# Fitting a minibinder to an archaeal methyltransferase

A proline in a loop near the start of the target chain is the landmark of this site, offering a binder both a ring to pack against and a backbone carbonyl to hydrogen-bond with. The target is an archaeal methylated-DNA--[protein]-cysteine S-methyltransferase, a DNA repair protein.

Target sequence: MELFAVASPLGPLALTLKGDAVTRLEFPRSPRTGATAQPTGNGPRSPAGERVTAALGAYFAAGKPPALTLRPGGTAFQQRVWEALRAIPAGETATYGELAARAGSPRAARAVGQACARNPIPVLIPCHRAVGSSGPGGWSGQPGAKKWLLAHEASGGK

Starting 64-residue minibinder: DKYPYEMNNKELYEYMKKMLKYYKDAGYSDEAIKELEEVIKNFKSMKSVIRFWYIVNKYFGKIQ

Here is the predicted structure of the unmutated complex.
Amino acid sequence: MELFAVASPLGPLALTLKGDAVTRLEFPRSPRTGATAQPTGNGPRSPAGERVTAALGAYFAAGKPPALTLRPGGTAFQQRVWEALRAIPAGETATYGELAARAGSPRAARAVGQACARNPIPVLIPCHRAVGSSGPGGWSGQPGAKKWLLAHEASGGK
Amino acid sequence: DKYPYEMNNKELYEYMKKMLKYYKDAGYSDEAIKELEEVIKNFKSMKSVIRFWYIVNKYFGKIQ
């Protein structure tokens, strides 16, 4: 198991790898002093960690979608929701209802929202691209991050 | 305190200068520091800070 940090507009991102697969991504839930002004800790020490770091760098530089092996832990339903999220192209969105249909449970929009809230690998599993029918909806942890990520992807990283 | 995406251009500029100091103290190579200094010299906006982070992440595991 490898744990390392990547500097980003969301603050330091803490990555957890098991083998060559990302299992977790965490970002700061508040903008405390030091969380945004300090080095983010140890860098990657494996070729897989270097690939993850480079992919996040390209994403933040140009909006290029990362092509990484992800292994989020979760129920079969959660896995289907997270796979449906990964199919949404950068710069596009889908409603919770559309995602529910794609996940094989077309009546389960509320449960999709719950699965999005439990996403262990945000950014890489793009739960920010799931929106409510009347607006972007909420996103736990950082209220402005979803809006920023959507705008970043819409501009092609410009 | 702000997340970087909440900072205005003045705050982002000061942020990069503070981070450069930390990376110098951490022993990043002269080449890495030169690249970071060039980004600060040419600062314009958040795009400059994204370039700064790209350089940091490129060198992050290679501070020897």

That proline, target P9, meets binder P4 and Y5 from the opening loop and W53 from helix 3, while the binder's helix 1 rests against target Q38. All structures and binding effects here, however reasonable they look, are computed rather than measured. Each trial modifies the best design so far and is compared with it.

## Trial 1: M19Q

Binder M19, in helix 1, lies against target Q38. With glutamine in its place, computed binding is essentially unchanged. Q19 touches the same residue, so this contact seems not to require methionine. The starting design stays.

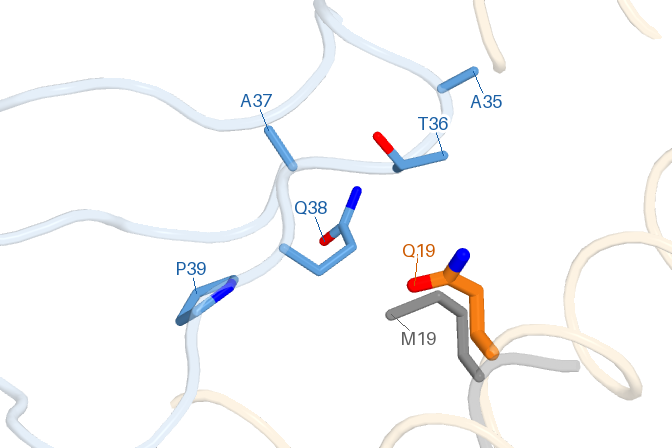
M19Q near target A37 and Q38, with the old side chain gray, the new one orange and target residues blue. Dashes in these pictures mark polar contacts in a single prediction; only those that persist from model to model count as bonds in the text.

## Trial 2: M19F and N57L

Phenylalanine replaces M19 beside target Q38, and leucine replaces N57 of helix 3, which hydrogen-bonds to the backbone of target A7 and touches T53. The variant ranks far lower and cannot be placed reliably on the target. Leucine's side chain cannot form that hydrogen bond, a plausible cause, though the phenylalanine may also contribute.

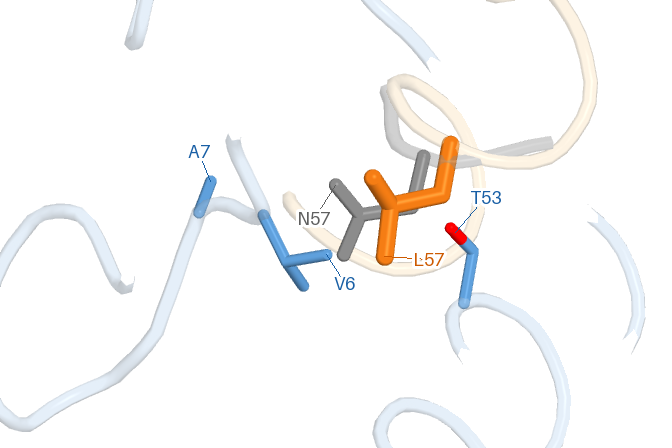
N57L overlaid on the earlier design's pose, with target V6, A7 and T53.

## Trial 3: P4E and Y15T

Binder P4 sits against target P9, while Y15 in helix 1 only grazes target T36. Changing them to glutamate and threonine sends computed binding sharply down, leaving no dependable model of the complex. Losing proline may loosen the loop, and threonine may destabilize the helix, but their effects cannot be separated.

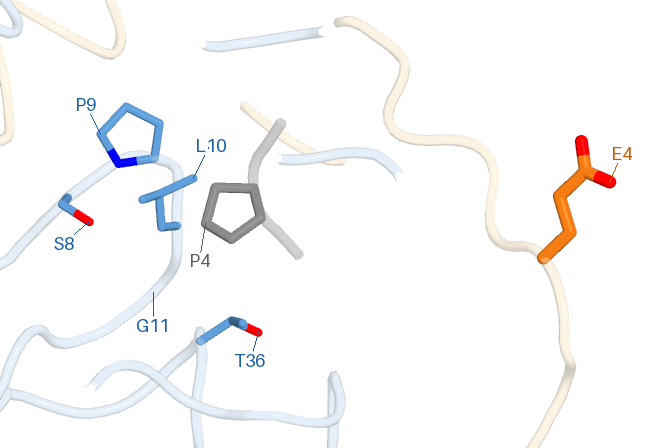
P4E overlaid on the earlier design's pose, with target S8, P9 and L10.

## Trial 4: Y54I

Isoleucine replaces Y54, a helix 3 residue with no consistent target contact. The modelled interaction gets stronger, and Y54I is carried forward. I54 settles against G57 in a target helix. Glycine leaves the backbone exposed, and a compact hydrophobic side chain probably fits there more easily than tyrosine.

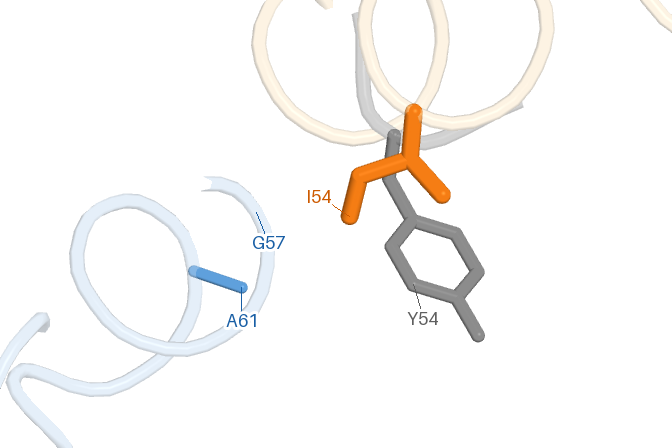
Y54I with target G57 and A61.

## Trial 5: F60A

The binder's F60, in the loop after helix 3, touches target A5, P39 and G41 through G43. Cutting it back to alanine gives a better predicted binder, and the substitution is kept. A60 only brushes the target, but binder A26 and I63 now reach target T40. Removing the ring may let these other residues move closer.

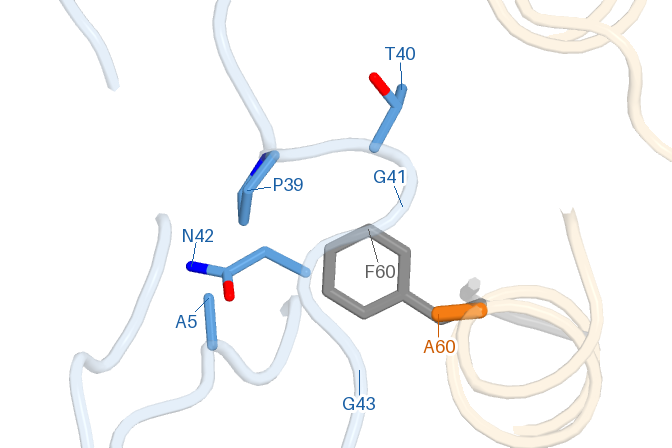
Binder F60A with target A5 and P39 through G43.

## Trial 6: I50W

Binder I50, in helix 3, rests on target F60 and A61. With tryptophan here, the design ranks lower. W50 keeps the same partners, so the contacts do not explain the loss; the large ring may simply fit this patch less comfortably.

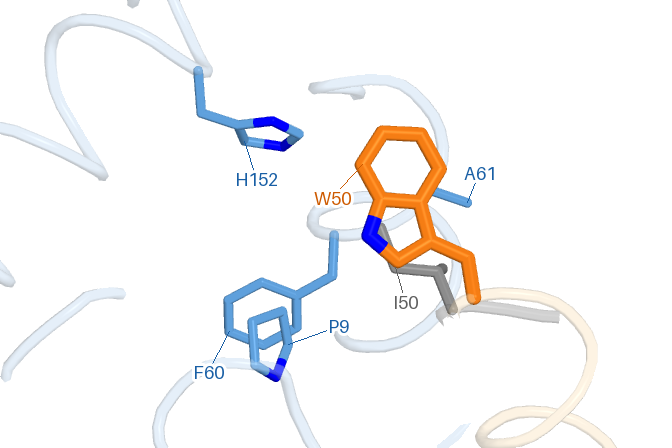
I50W with target P9, F60, A61 and H152.

## Trial 7: Y3V

Valine replaces Y3, which lies against target P31 and Q142 from the binder's opening loop. Computed binding goes down. V3 touches target L10 instead, apparently too short to reach the surfaces that the aromatic ring covers.

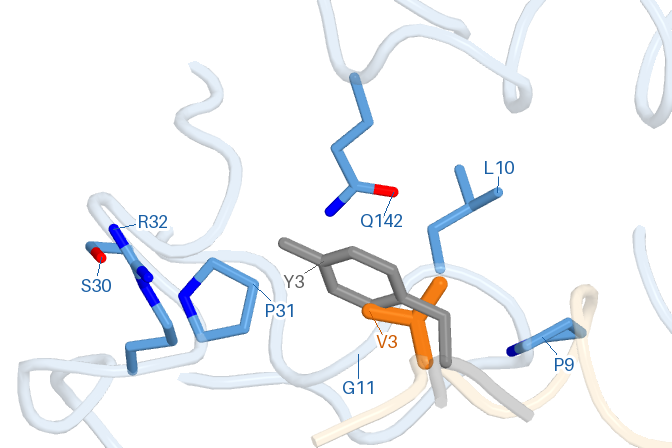
Y3V with target L10, P31 and Q142.

## Trial 8: D1V and K47Q

The binder's first residue, D1, contacts target R32, and K47 in helix 3 contacts target K158. Substituting valine and glutamine leaves the ranking about level, and neither is kept. V1 meets target P31, Q47 hydrogen-bonds to the backbone of target A61, and binder M19 and Y22 pick up target A37. The new contacts may merely offset the old ones.

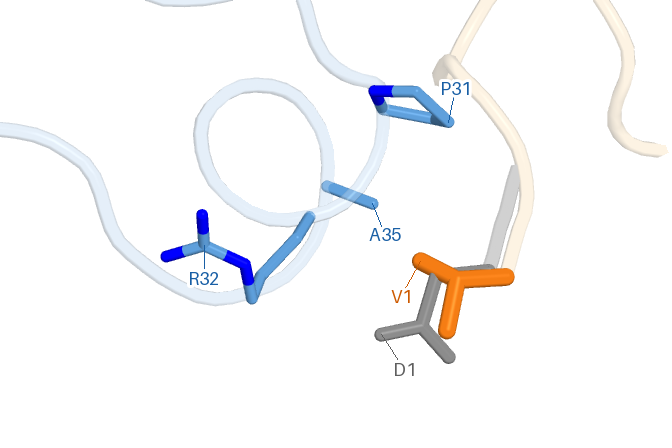
D1V with target P31, R32 and A35.

## Trial 9: Y3F and Y22F

Two binder tyrosines lose their hydroxyls: Y3, beside target P31 and Q142, and Y22 in helix 1, which touches target T40 and hydrogen-bonds to the Q38 backbone. The modelled interaction holds steady, so the tyrosines stay. F3 retains its partners and adds target P28 and S30, while binder F22 and M19 meet target A37. Together with Y3V, this suggests that the ring matters more than the hydroxyl at position 3.

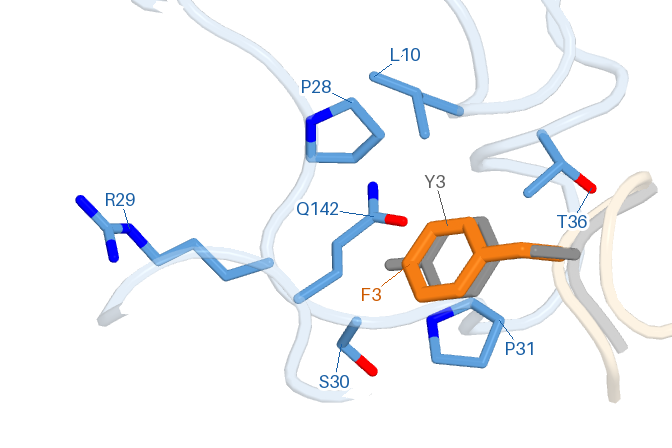
Y3F with target P28, S30, P31 and Q142.

## Trial 10: Y22V and I54L

Valine replaces Y22, the partner of target Q38 and T40, and leucine replaces I54, which now only skims target G57 and A61. Computed binding hardly moves, and the pair is set aside. L54 rests on target G57, V22 makes only faint contact with target T40, and binder I63 loses T40. The Y22 hydrogen bond looks dispensable, unless leucine compensates for it.

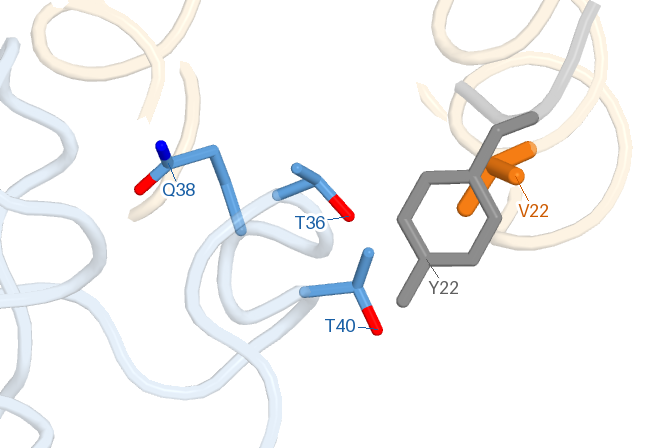
Y22V with target T36, Q38 and T40.

## Trial 11: Y3V and G61H

Valine again replaces Y3 beside target P31 and Q142, now with histidine at G61, a binder loop residue that grazes target G43 and P44. This is a much poorer predicted binder. V3 shifts to target A35, binder Y5 stops packing against target P9, and H61 makes only glancing contacts. The drop exceeds that of Y3V alone, suggesting an added cost from histidine, perhaps because the loop needs glycine's flexibility.

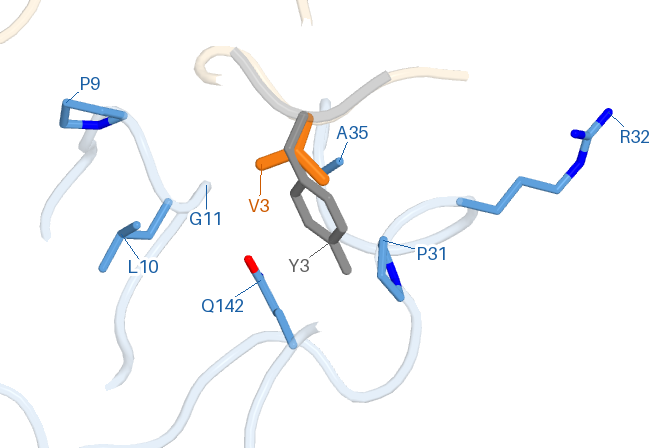
Y3V with target P9, P31, A35 and Q142.

## Trial 12: A60K

Binder A60, lightly touching target G41 through G43, becomes lysine. The modelled interaction gets weaker. K60 leans on target G43, but binder A26 and I63 lose target T40, and N57 no longer packs against target A7. Like phenylalanine, lysine may take up room needed for a close approach.

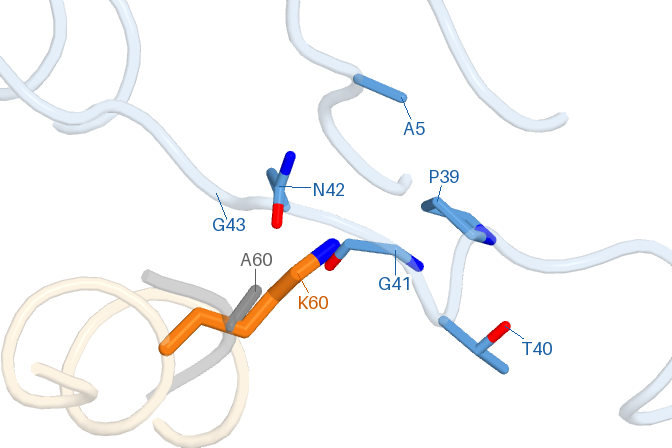
A60K with target A5 and P39 through G43.

## Trial 13: M7R

Arginine replaces M7, a binder loop residue without a regular target partner. The variant ranks about the same and is not retained. Binder K47 gains a hydrogen bond to the backbone of target G157, and I50 reaches target P9. R7 itself finds no lasting contact, which probably explains the tolerance.

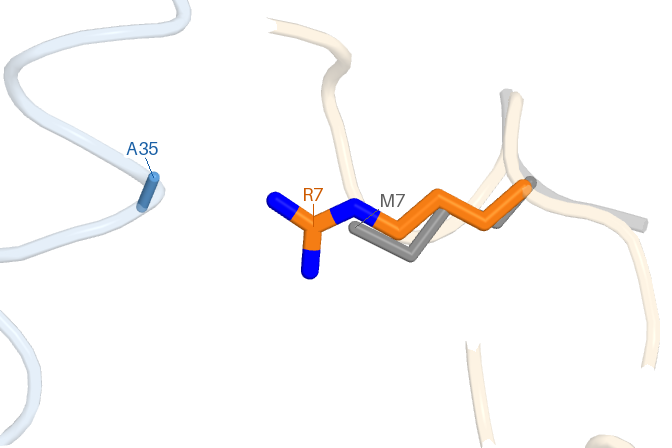
M7R with target A35.

## Trial 14: D1E and W53L

Binder D1, next to target R32, lengthens to glutamate, while W53, lying across target A7, S8 and P9, shrinks to leucine. Computed binding goes up, and both substitutions join the best design so far.

E1 touches target P31 and R32, and L53 keeps the tryptophan's partners. Binder Y3 gains target P28, I50 gains target P9, and Y23 hydrogen-bonds to the backbone of target Q38. Glutamate may reach the positive arginine more easily, and leucine may allow closer seating, but neither is tested alone.

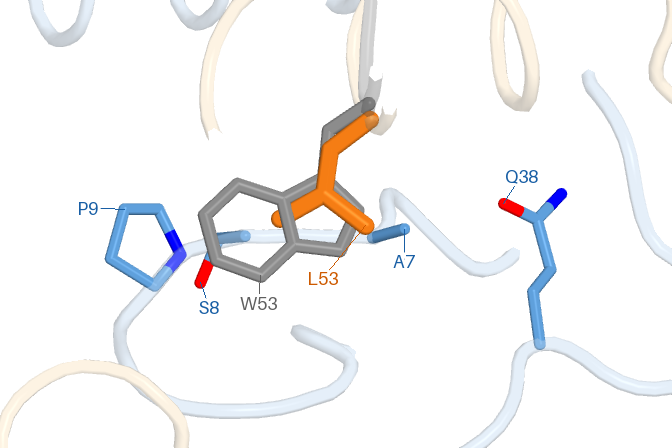
W53L with target A7, S8, P9 and Q38.

## Trial 15: N57W

Tryptophan replaces binder N57, which touches target V6, A7 and T53 and hydrogen-bonds to the A7 backbone. The modelled interaction becomes far weaker. W57 preserves those contacts and adds target G57 and F60, and binder Y22 gains target Q38. However, the binder's opening loop loses packing: E1 with target R32, Y3 with L10, and Y5 with P9. The bulky ring probably shifts the binder, trading distant contacts for local ones.

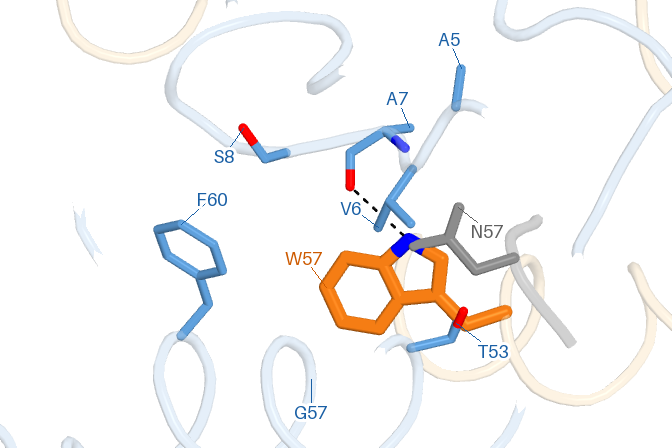
N57W with target V6, A7, T53, G57 and F60.

## Trial 16: E1F and I50L

Binder E1, against target P31 and R32, becomes phenylalanine, and I50, against target P9, F60 and A61, becomes leucine. The pair ranks lower. Both positions keep their partners and F1 adds target A35, but binder Y3 loses target Q142. Either the missing negative charge near the arginine or the altered branching at position 50 could be responsible.

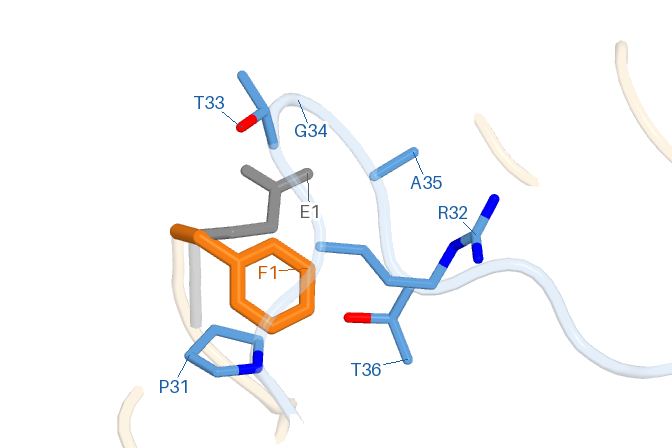
E1F with target P31, R32 and A35.

## What the predictions favor

The best design overall carries D1E, W53L, Y54I and F60A. It ranks far higher than the start, and its interface is modelled with confidence.

Final sequence: EKYPYEMNNKELYEYMKKMLKYYKDAGYSDEAIKELEEVIKNFKSMKSVIRFLIIVNKYAGKIQ

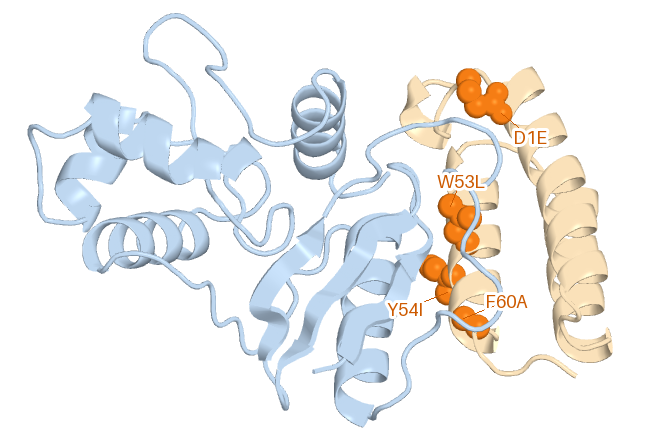
The final complex, with the target pale blue, the binder pale orange and side chains that differ from the start as orange spheres.

The predictions favor an opening loop fitted closely around target P9. Binder P4 rests on that proline, while Y5, never varied, hydrogen-bonds to its backbone and to target Q142 and lies against target W148. Binder position 3 does best with an aromatic ring reaching target P31 and Q142. Glutamate at position 1 sits by target R32, though its own contribution is uncertain.

Along helix 3, the favored side chains are medium-sized and aliphatic: I50 on target P9, F60 and A61, L53 on target A7 through P9, and I54 on target G57. Binder N57 supplies a compact hydrogen-bonding group for the target A7 backbone. In the following loop, small residues are preferred at positions 60 and 61. Helix 1 appears more forgiving, accepting glutamine at 19 and phenylalanine or valine at 22.

The predictions argue against tryptophan at binder positions 50 and 57, long or bulky side chains at 60, and losing the ring at 3. With less certainty, they also discourage replacing P4. On this target, extra contacts at one position tend to be a poor trade for predicted binding when they disturb the opening loop or the fit against target T40.